Researcher: The target is a Streptomyces plasmid stabilization protein: MTWQVVWEPAALNAAVGHLKGDPHSVDALLRAADQLAENERPEGSRAWGAEHRRLHHGPWRILYRVDPDTRTVHIEHVGRTGA

The starting binder is a nanobody: EVQLLESGGGEVQPGGSLRLSCAASGFTFISLLSHWYRQAPGKQREWVSTISFLGATAYASSVKGRFTISRDNAKNTLYLQMSSLRAEDTAVYYCAKVTYDPDSNILKRYWGQGTLVTVKP

The two are predicted to dock like this:
Amino acid sequence: MTWQVVWEPAALNAAVGHLKGDPHSVDALLRAADQLAENERPEGSRAWGAEHRRLHHGPWRILYRVDPDTRTVHIEHVGRTGA
Amino acid sequence: EVQLLESGGGEVQPGGSLRLSCAASGFTFISLLSHWYRQAPGKQREWVSTISFLGATAYASSVKGRFTISRDNAKNTLYLQMSSLRAEDTAVYYCAKVTYDPDSNILKRYWGQGTLVTVKP
Repeated sequence: MTWQVVWEPAALNAAVGHLKGDPHSVDALLRAADQLAENERPEGSRAWGAEHRRLHHGPWRILYRVDPDTRTVHIEHVGRTGA
Repeated sequence: EVQLLESGGGEVQPGGSLRLSCAASGFTFISLLSHWYRQAPGKQREWVSTISFLGATAYASSVKGRFTISRDNAKNTLYLQMSSLRAEDTAVYYCAKVTYDPDSNILKRYWGQGTLVTVKP
């Protein structure tokens, strides 16, 4: 079962903000988010309230919402832990 | 539809140079990242280089100082200038692009078919 992965504008803007300094690490973030299409509960993720999950991947934290009714994962926030 | 087509591969002697090209067509979306990857026989595909939408570049340590990624936005073409080539650089080279569709807020990754580079002893 495949999920559609949709980026909230604020989350995408945060990711784009890192392109100037570290484009390869940003690609790792985008790959991690894209893997949610195959598995909305990957290794390194945990529940965050009723509808949300949080994924840690390398220096990146991804907060996303799982909507089973539309088979969609919404990327709502991304952050980078200290470099 | 988006299509990526690599060219410029061939045979070269150690220490030689080649310039690879990746022509993109069918784009109506923003290309956030453009990459070169390579895959040697019997090995996993490995990352070589990246150029971002803003022009920032990064290189795998094995090619840094020898390879240069660049682009020509007017021709919608990505390049890899390879110099000081070694036997271990022999591989099929692929370009890849990550695009963003602002109407759907979906990102997509596209791959080319590859071009063979052979560094002969």

With each chain numbered sequentially, where do they meet?

Modeller: Every structure and outcome here is predicted, not measured. The binder's CDR3 loop runs along the target strand around Trp7 and reaches helical Leu12, Asp27, Leu30 and Arg31. CDR1 and CDR2 cover target Leu19, Lys20, Pro23 and Asp27, while the framework meets target His24 and Arg31.

Researcher: Evaluate the binder changes Leu32 to Tyr, Leu54 to Tyr and Arg109 to Lys. Leu32 grazes target Leu12 and Leu19, Leu54 has no regular partner, and Arg109 salt-bridges target Asp27 while lying against target Arg31.

Modeller: This variant probably falls far short of the starting design, which remains our template, the best so far. It cannot be placed reliably on the target. Lysine may not reproduce arginine's salt bridge, though the tyrosines could also be responsible.

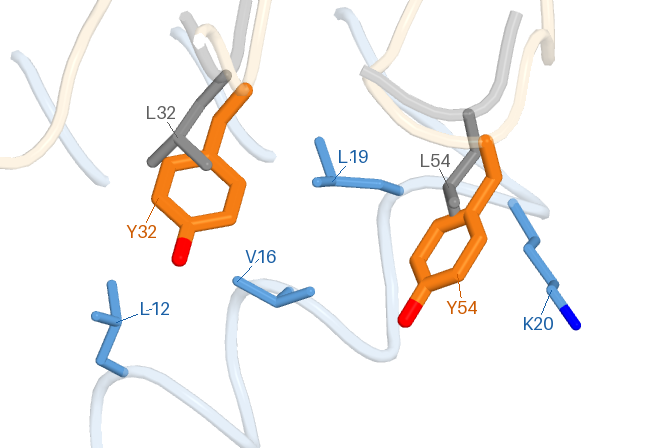
Binder Leu32 to Tyr and Leu54 to Tyr, with old side chains gray, new ones orange and target Leu12, Val16, Leu19 and Lys20 blue. These views use one predicted model apiece and draw its polar contacts as dashes; the text counts only contacts that most of the models share.

Researcher: What happens with Asn105 to Leu and Leu107 to Ile in CDR3? Asn105 hydrogen-bonds to target Trp7, backbone to backbone, and Leu107 rests against target Trp7 and Leu30.

Modeller: Predicted binding improves, and both changes enter the template. Those contacts persist, Leu105 adds packing against target Val6, and binder Tyr100 gains a hydrogen bond to the target Trp7 backbone. Leucine plausibly reinforces the strand pairing by covering a hydrophobic neighbour, but Ile107 may contribute too.

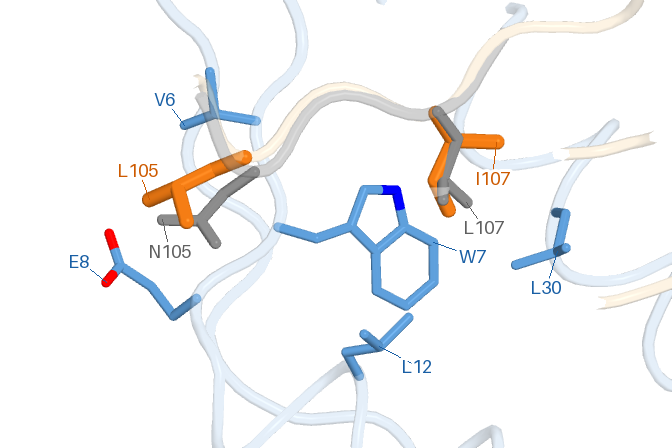
Binder Asn105 to Leu and Leu107 to Ile, with target Val6, Trp7 and Leu30.

Researcher: Verdict on Ser52 to Ala, Leu54 to Asp and Ala56 to Ser in CDR2? Ser52 contacts target Leu19, Leu54 brushes target Val16, Leu19 and Lys20, and Ala56 meets target Lys20 and Pro23.

Modeller: Beneficial in the prediction, so all three carry forward. Ala52 and Asp54 touch target Leu19, although binder Leu33 loses it. Asp54 and Ser56 hydrogen-bond to the target backbone at Lys20 and Leu19, respectively. Short polar side chains seem to suit this accessible backbone.

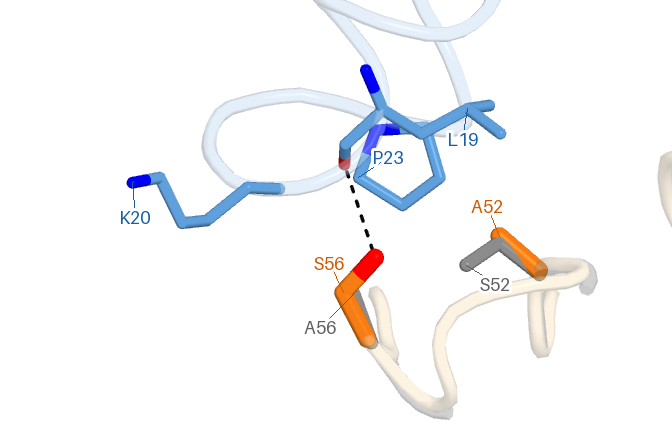
Binder Ala56 to Ser and Ser52 to Ala, with target Leu19, Lys20 and Pro23.

Researcher: Do Phe29 to Gly and Phe53 to Met push affinity up or down? Phe29, in CDR1, makes no lasting contact, and Phe53 skims target Val16 and Leu19.

Modeller: Up, as modelled, and both join the template. Met53 settles against those two residues, perhaps because its flexible chain fits where a rigid ring cannot. Binder Leu105 gains target Pro9, while Ser56 loses its hydrogen bond. Gly29 still has no partner, though it could act through loop shape.

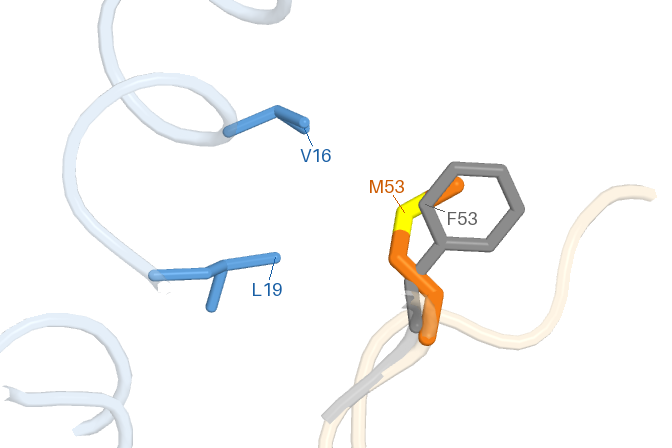
Binder Phe53 to Met, with target Val16 and Leu19.

Researcher: True or false: Ile107 to Arg with Arg109 to Gly weakens binding. Ile107 lies against target Trp7 and Leu30, and Arg109 pairs with target Asp27.

Modeller: True, it is predicted to bind far less well, so the template stays. No dependable arrangement emerges. Putting charge on a hydrophobic patch while deleting a salt bridge is a likely cause.

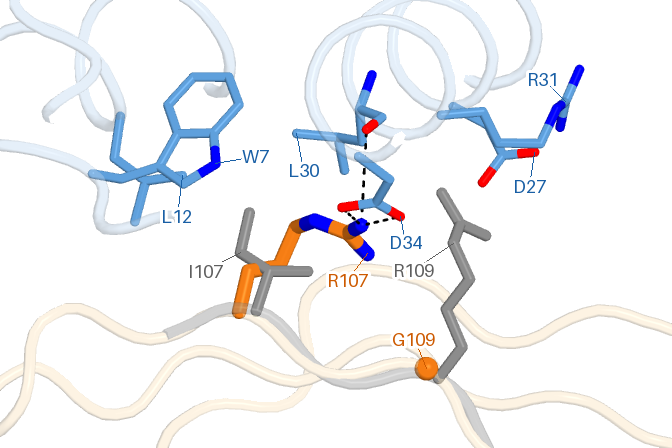
Binder Ile107 to Arg and Arg109 to Gly, with target Trp7, Asp27, Leu30 and Arg31.

Researcher: Evaluate Ser56 to Met and Leu105 to Ile. Ser56 now touches target Pro23, and Leu105 spans target Val6, Trp7 and Pro9.

Modeller: The variant probably underperforms the template and is dropped. Met56 reaches target Lys20 as well as Pro23, but binder Asp54 loses its hydrogen bond and Ile105 misses target Pro9. Branching nearer the backbone may cost position 105 some reach.

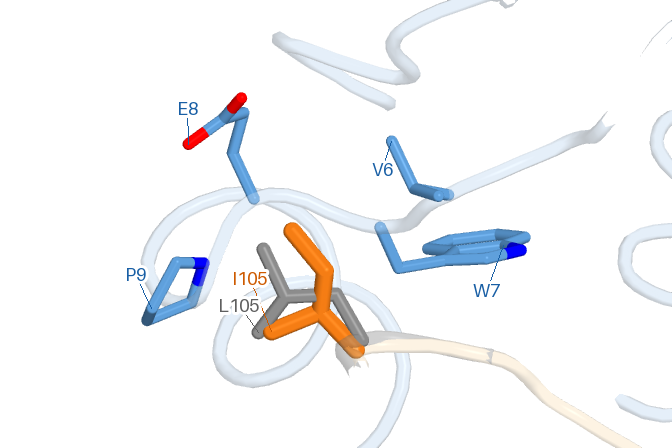
Binder Leu105 to Ile, with target Val6, Trp7 and Pro9.

Researcher: What happens with Ser104 to Gly and Leu105 to Tyr? Ser104 only brushes target Val6, which Leu105 covers along with Trp7 and Pro9.

Modeller: Predicted binding deteriorates sharply, and neither is kept. Tyr105 retains the backbone pairing but loses target Val6. Binder Tyr100 loses its hydrogen bond, and Met53 leaves target Val16. A bulky ring beside a flexible glycine may unsettle the loop.

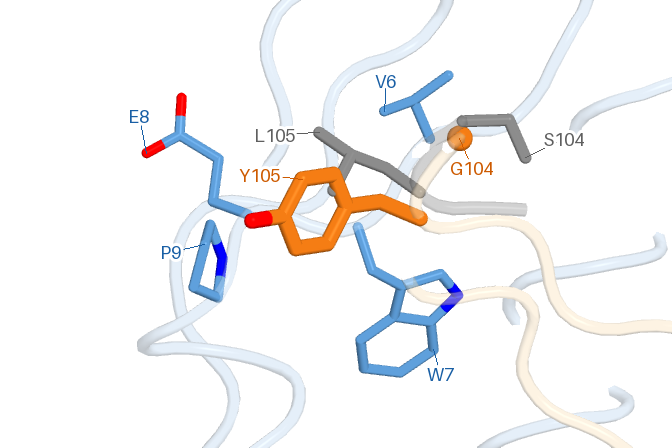
Binder Leu105 to Tyr and Ser104 to Gly, with target Val6, Trp7 and Pro9.

Researcher: Verdict on Asp54 to Trp, Tyr100 to Val and Ile107 to Trp? Asp54 bonds to target Lys20, Tyr100 to target Trp7 while touching Leu12, and Ile107 contacts target Trp7 and Leu30.

Modeller: Strongly detrimental by prediction, so the template holds. The binder finds no convincing placement. The changes remove two side chains that hydrogen-bond to the target backbone, and the tryptophans may be too large.

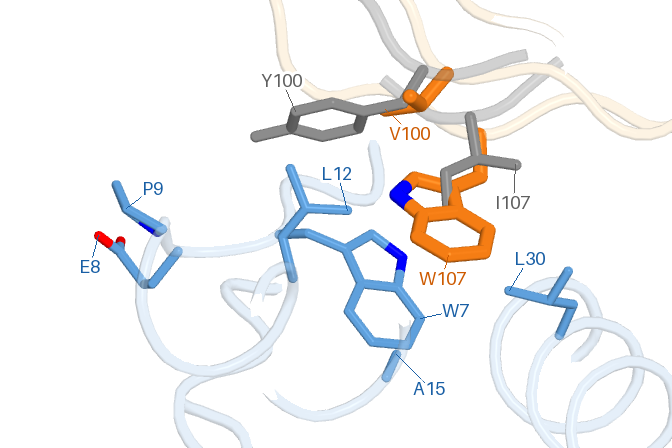
Binder Ile107 to Trp and Tyr100 to Val, with target Trp7, Leu12 and Leu30.

Researcher: I'd welcome your opinion on Ala52 to Phe and Leu105 to Val: affinity up or down? Ala52 sits against target Leu19, and Leu105 against target Val6, Trp7 and Pro9.

Modeller: Far down, as computed, and both are discarded. Phe52 spreads across target Leu19, Lys20 and Pro23, and binder Asp54 gains a salt bridge to that lysine. However, Val105 packs only against target Val6, and binder Leu33 and His35 lose target Asp27. The ring may shift the binder, making new contacts at the expense of existing ones.

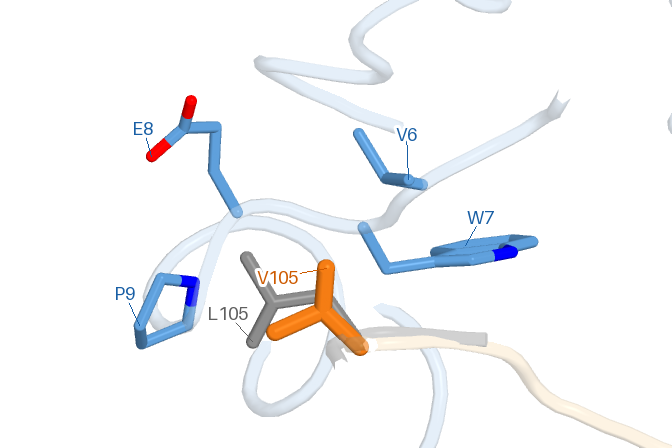
Binder Leu105 to Val, with target Val6, Trp7 and Pro9.

Researcher: True or false: Met53 to Val with Thr57 to Trp weakens binding. Met53 covers target Val16 and Leu19, and Thr57 grazes target Pro23.

Modeller: False; it is expected to bind about as well, and the template is unchanged. Val53 merely brushes target Leu19, and Trp57 remains peripheral. Binder Asp54 gains packing against that leucine and Ser56 bonds to its backbone, which may compensate.

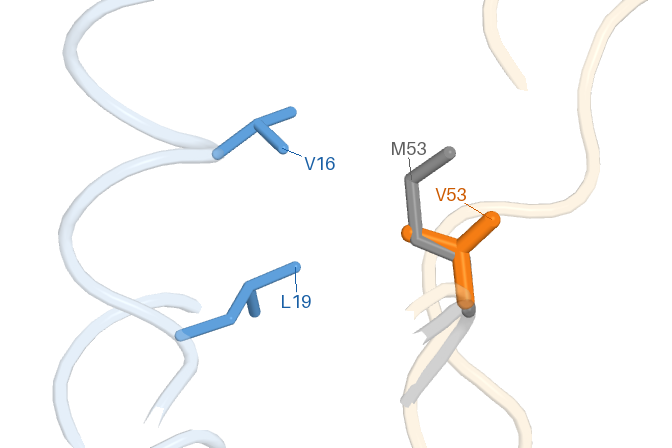
Binder Met53 to Val, with target Val16 and Leu19.

Researcher: Evaluate Ala58 to Ile and Tyr100 to Arg. Ala58 meets target Pro23, and Tyr100 engages target Leu12 and the Trp7 backbone.

Modeller: It probably performs far below the template and is set aside. With no trustworthy complex, I can only infer that arginine replaces the aromatic ring poorly, or that isoleucine crowds target Pro23.

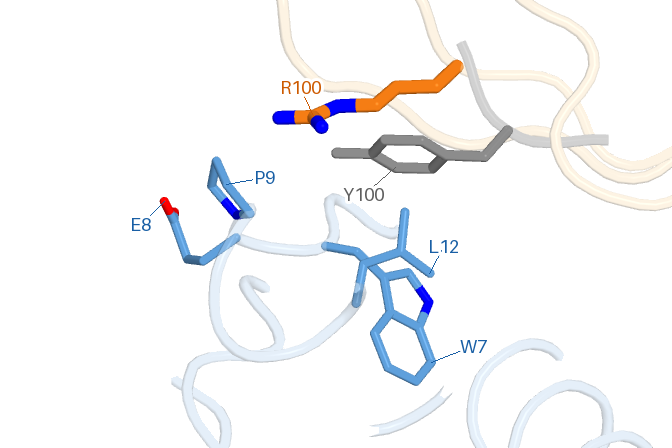
Binder Tyr100 to Arg, with target Trp7 and Leu12.

Researcher: What happens with Met53 to Phe, Asp54 to Leu and Ile107 to Leu, all returns to the starting residues? Their present target partners are Val16 and Leu19, the Lys20 backbone, and Trp7 and Leu30, respectively.

Modeller: Modelled binding deteriorates, so the template stands. Phe53 only skims target Leu19 and Leu54 has no stable contact, whereas Leu107 keeps both partners. That suggests the loss lies in CDR2, without isolating it.

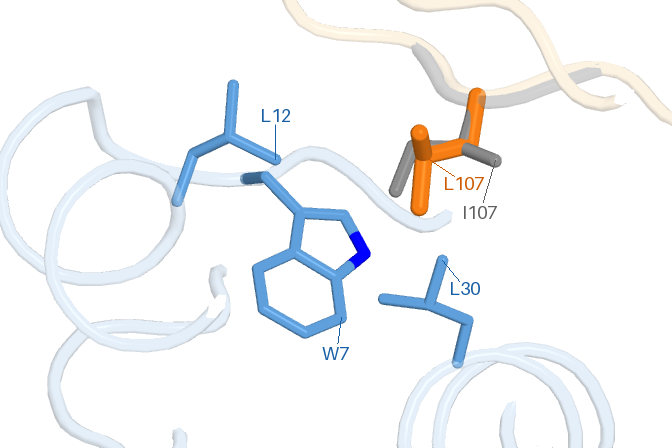
Binder Ile107 to Leu, with target Trp7, Leu12 and Leu30.

Researcher: Verdict on Leu105 to Phe, Ile106 to Thr and Arg109 to Glu? Leu105 covers target Val6, Trp7 and Pro9, Ile106 meets target Gln4, and Arg109 bridges to target Asp27 beside the like-charged Arg31.

Modeller: Predicted to be very detrimental, and none is retained. Glu109 salt-bridges target Arg31 instead of Asp27, Phe105 keeps the backbone pairing but packs only against target Pro9, and Thr106 hardly reaches the strand. Relieving the repulsion apparently cannot repay these losses.

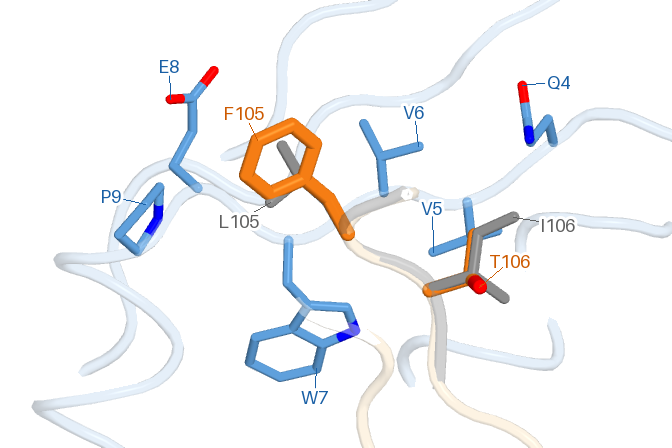
Binder Leu105 to Phe and Ile106 to Thr, with target Gln4, Val6, Trp7 and Pro9.

Researcher: Does affinity go up or down with Tyr100 to Gln and Arg109 to Lys? Tyr100 contacts target Trp7 and Leu12, and Arg109 target Asp27 and Arg31.

Modeller: Predicted affinity goes steeply down, leaving the template in place. The binding geometry is uncertain. Glutamine can still hydrogen-bond and lysine is still positive, so shape and reach may matter at either position.

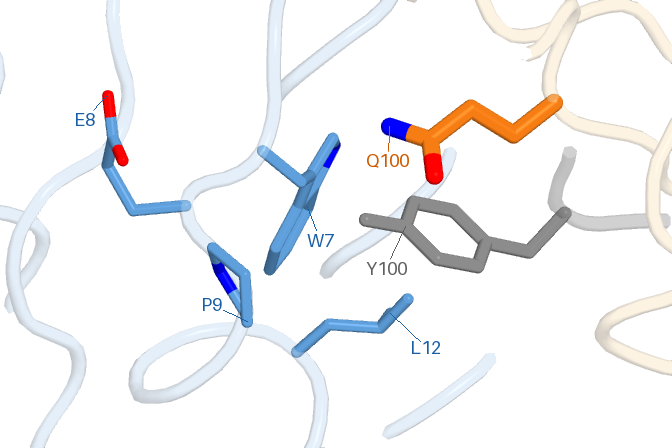
Binder Tyr100 to Gln, with target Trp7 and Leu12.

Researcher: True or false: Leu33 to Thr, Met53 to Ile and Ser56 to Asp weaken binding. Leu33, in CDR1, touches target Asp27, Met53 target Val16 and Leu19, and Ser56 target Pro23.

Modeller: True, computed binding is much poorer, and the variant is dropped. Asp56 bonds to the target Gly21 backbone, but Thr33 and Ile53 make only glancing contacts. Binder Asp54 loses its hydrogen bond and Leu105 loses target Pro9. The new bond seems insufficient to offset looser packing.

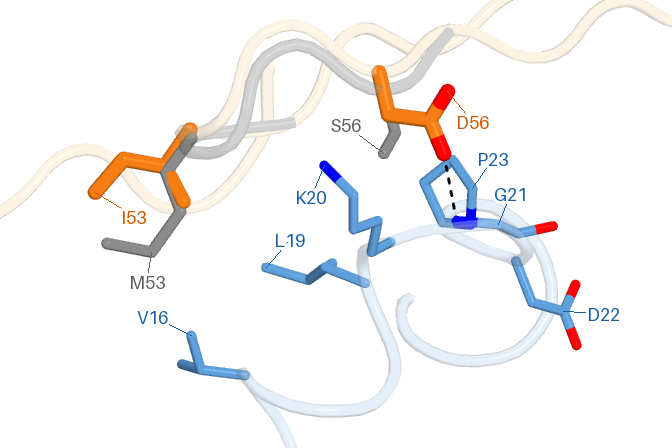
Binder Ser56 to Asp and Met53 to Ile, with target Val16, Leu19, Lys20, Gly21 and Pro23.

Researcher: Evaluate Leu33 to Val and His35 to Trp. Both CDR1 residues rest against target Asp27.

Modeller: It probably trails the template by a wide margin and is not adopted. Val33 contacts target Leu19 instead, and Trp35 grazes target Pro23. Binder Arg109 gains a salt bridge to target Asp34, but CDR2 loses contacts with target Leu19, Lys20 and Pro23. Tryptophan's bulk may displace the binder.

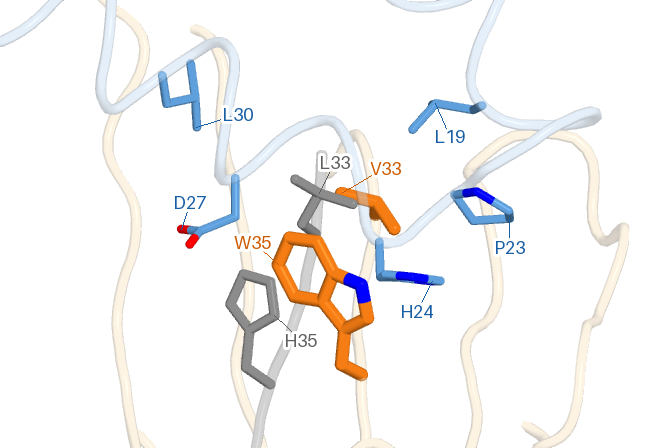
Binder Leu33 to Val and His35 to Trp, with target Leu19, Pro23 and Asp27.

Researcher: What happens with Ala52 to Phe and Tyr100 to Leu? Ala52 touches target Leu19, and Tyr100 target Leu12 and the Trp7 backbone.

Modeller: Binding is expected to deteriorate greatly, so neither carries forward. The complex is too uncertain to read contacts from. Leucine lacks tyrosine's hydroxyl, and phenylalanine may again crowd position 52.

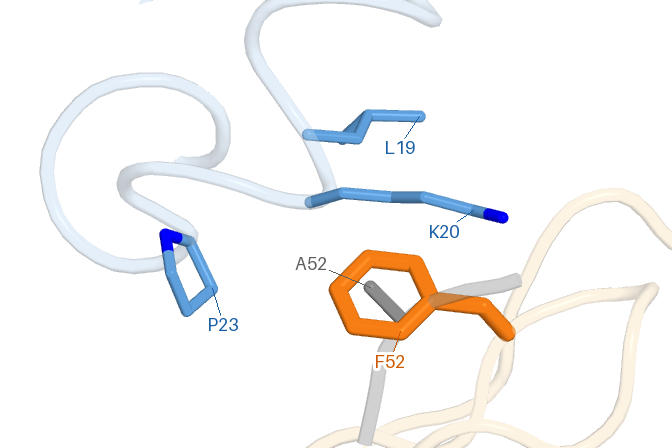
Binder Ala52 to Phe, with target Leu19, Lys20 and Pro23.

Researcher: Verdict on Leu33 to Asn and Ile106 to Leu? Leu33 lies against target Asp27, and Ile106 against target Gln4.

Modeller: Highly detrimental in the prediction, and the template stays. There is no reliable placement, so contacts cannot explain it. Position 33 may need leucine's larger hydrophobic side chain, but Leu106 could share the blame.

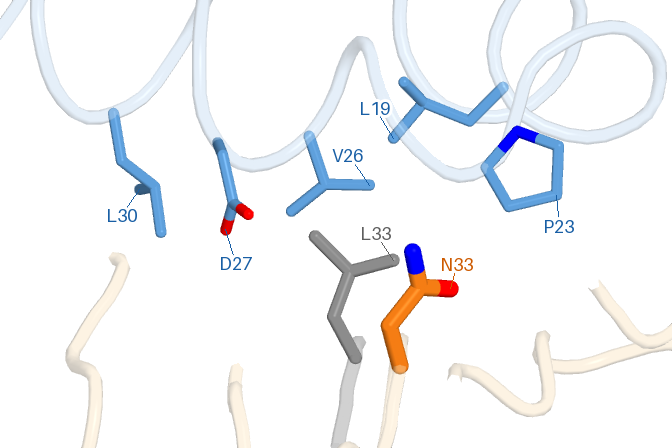
Binder Leu33 to Asn, with target Leu19, Pro23 and Asp27.

Researcher: Which design is best overall?

Modeller: The one carrying Phe29 to Gly, Ser52 to Ala, Phe53 to Met, Leu54 to Asp, Ala56 to Ser, Asn105 to Leu and Leu107 to Ile. Its interface is confidently modelled, and it is predicted to bind far better than the start: EVQLLESGGGEVQPGGSLRLSCAASGFTGISLLSHWYRQAPGKQREWVSTIAMDGSTAYASSVKGRFTISRDNAKNTLYLQMSSLRAEDTAVYYCAKVTYDPDSLIIKRYWGQGTLVTVKP

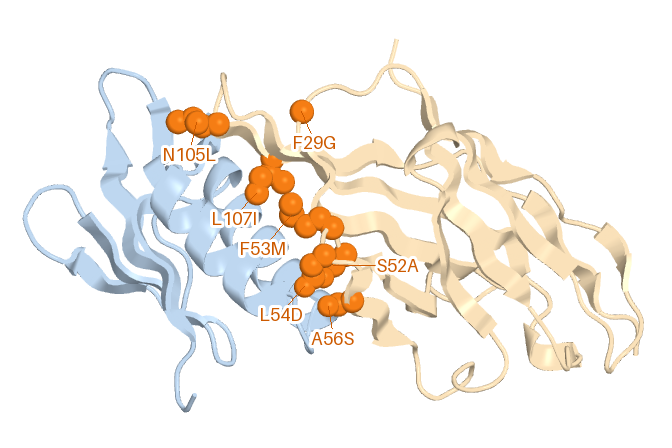
The final complex, with the target pale blue, the binder pale orange and side chains that differ from the start as orange spheres.

Researcher: What does this target want from a binder?

Modeller: Because changes come in groups, single-position preferences are inferences. In CDR3, the predictions favor backbone pairing with target Trp7, surrounded by aliphatic side chains: Leu105 across target Val6 and Pro9, Ile106 on target Gln4, and Ile107 on target Trp7 and Leu30. They also favor Tyr100, for combined packing and hydrogen bonding, and Arg109 opposite target Asp27. Every variant replacing either fares far worse.

In CDR2, they favor small residues at 52, 56 and 58 around target Leu19 and Pro23, with Asp54 bonding to the target Lys20 backbone. Met53 suits target Val16 and Leu19, though valine is tolerated alongside binder Trp57. In CDR1, they favor keeping Leu33 and His35 against target Asp27.

They disfavor large rings at binder positions 35, 52, 105 and 107, shorter side chains at 33 and 105, charge at 107, and new polar contacts gained at the cost of existing packing.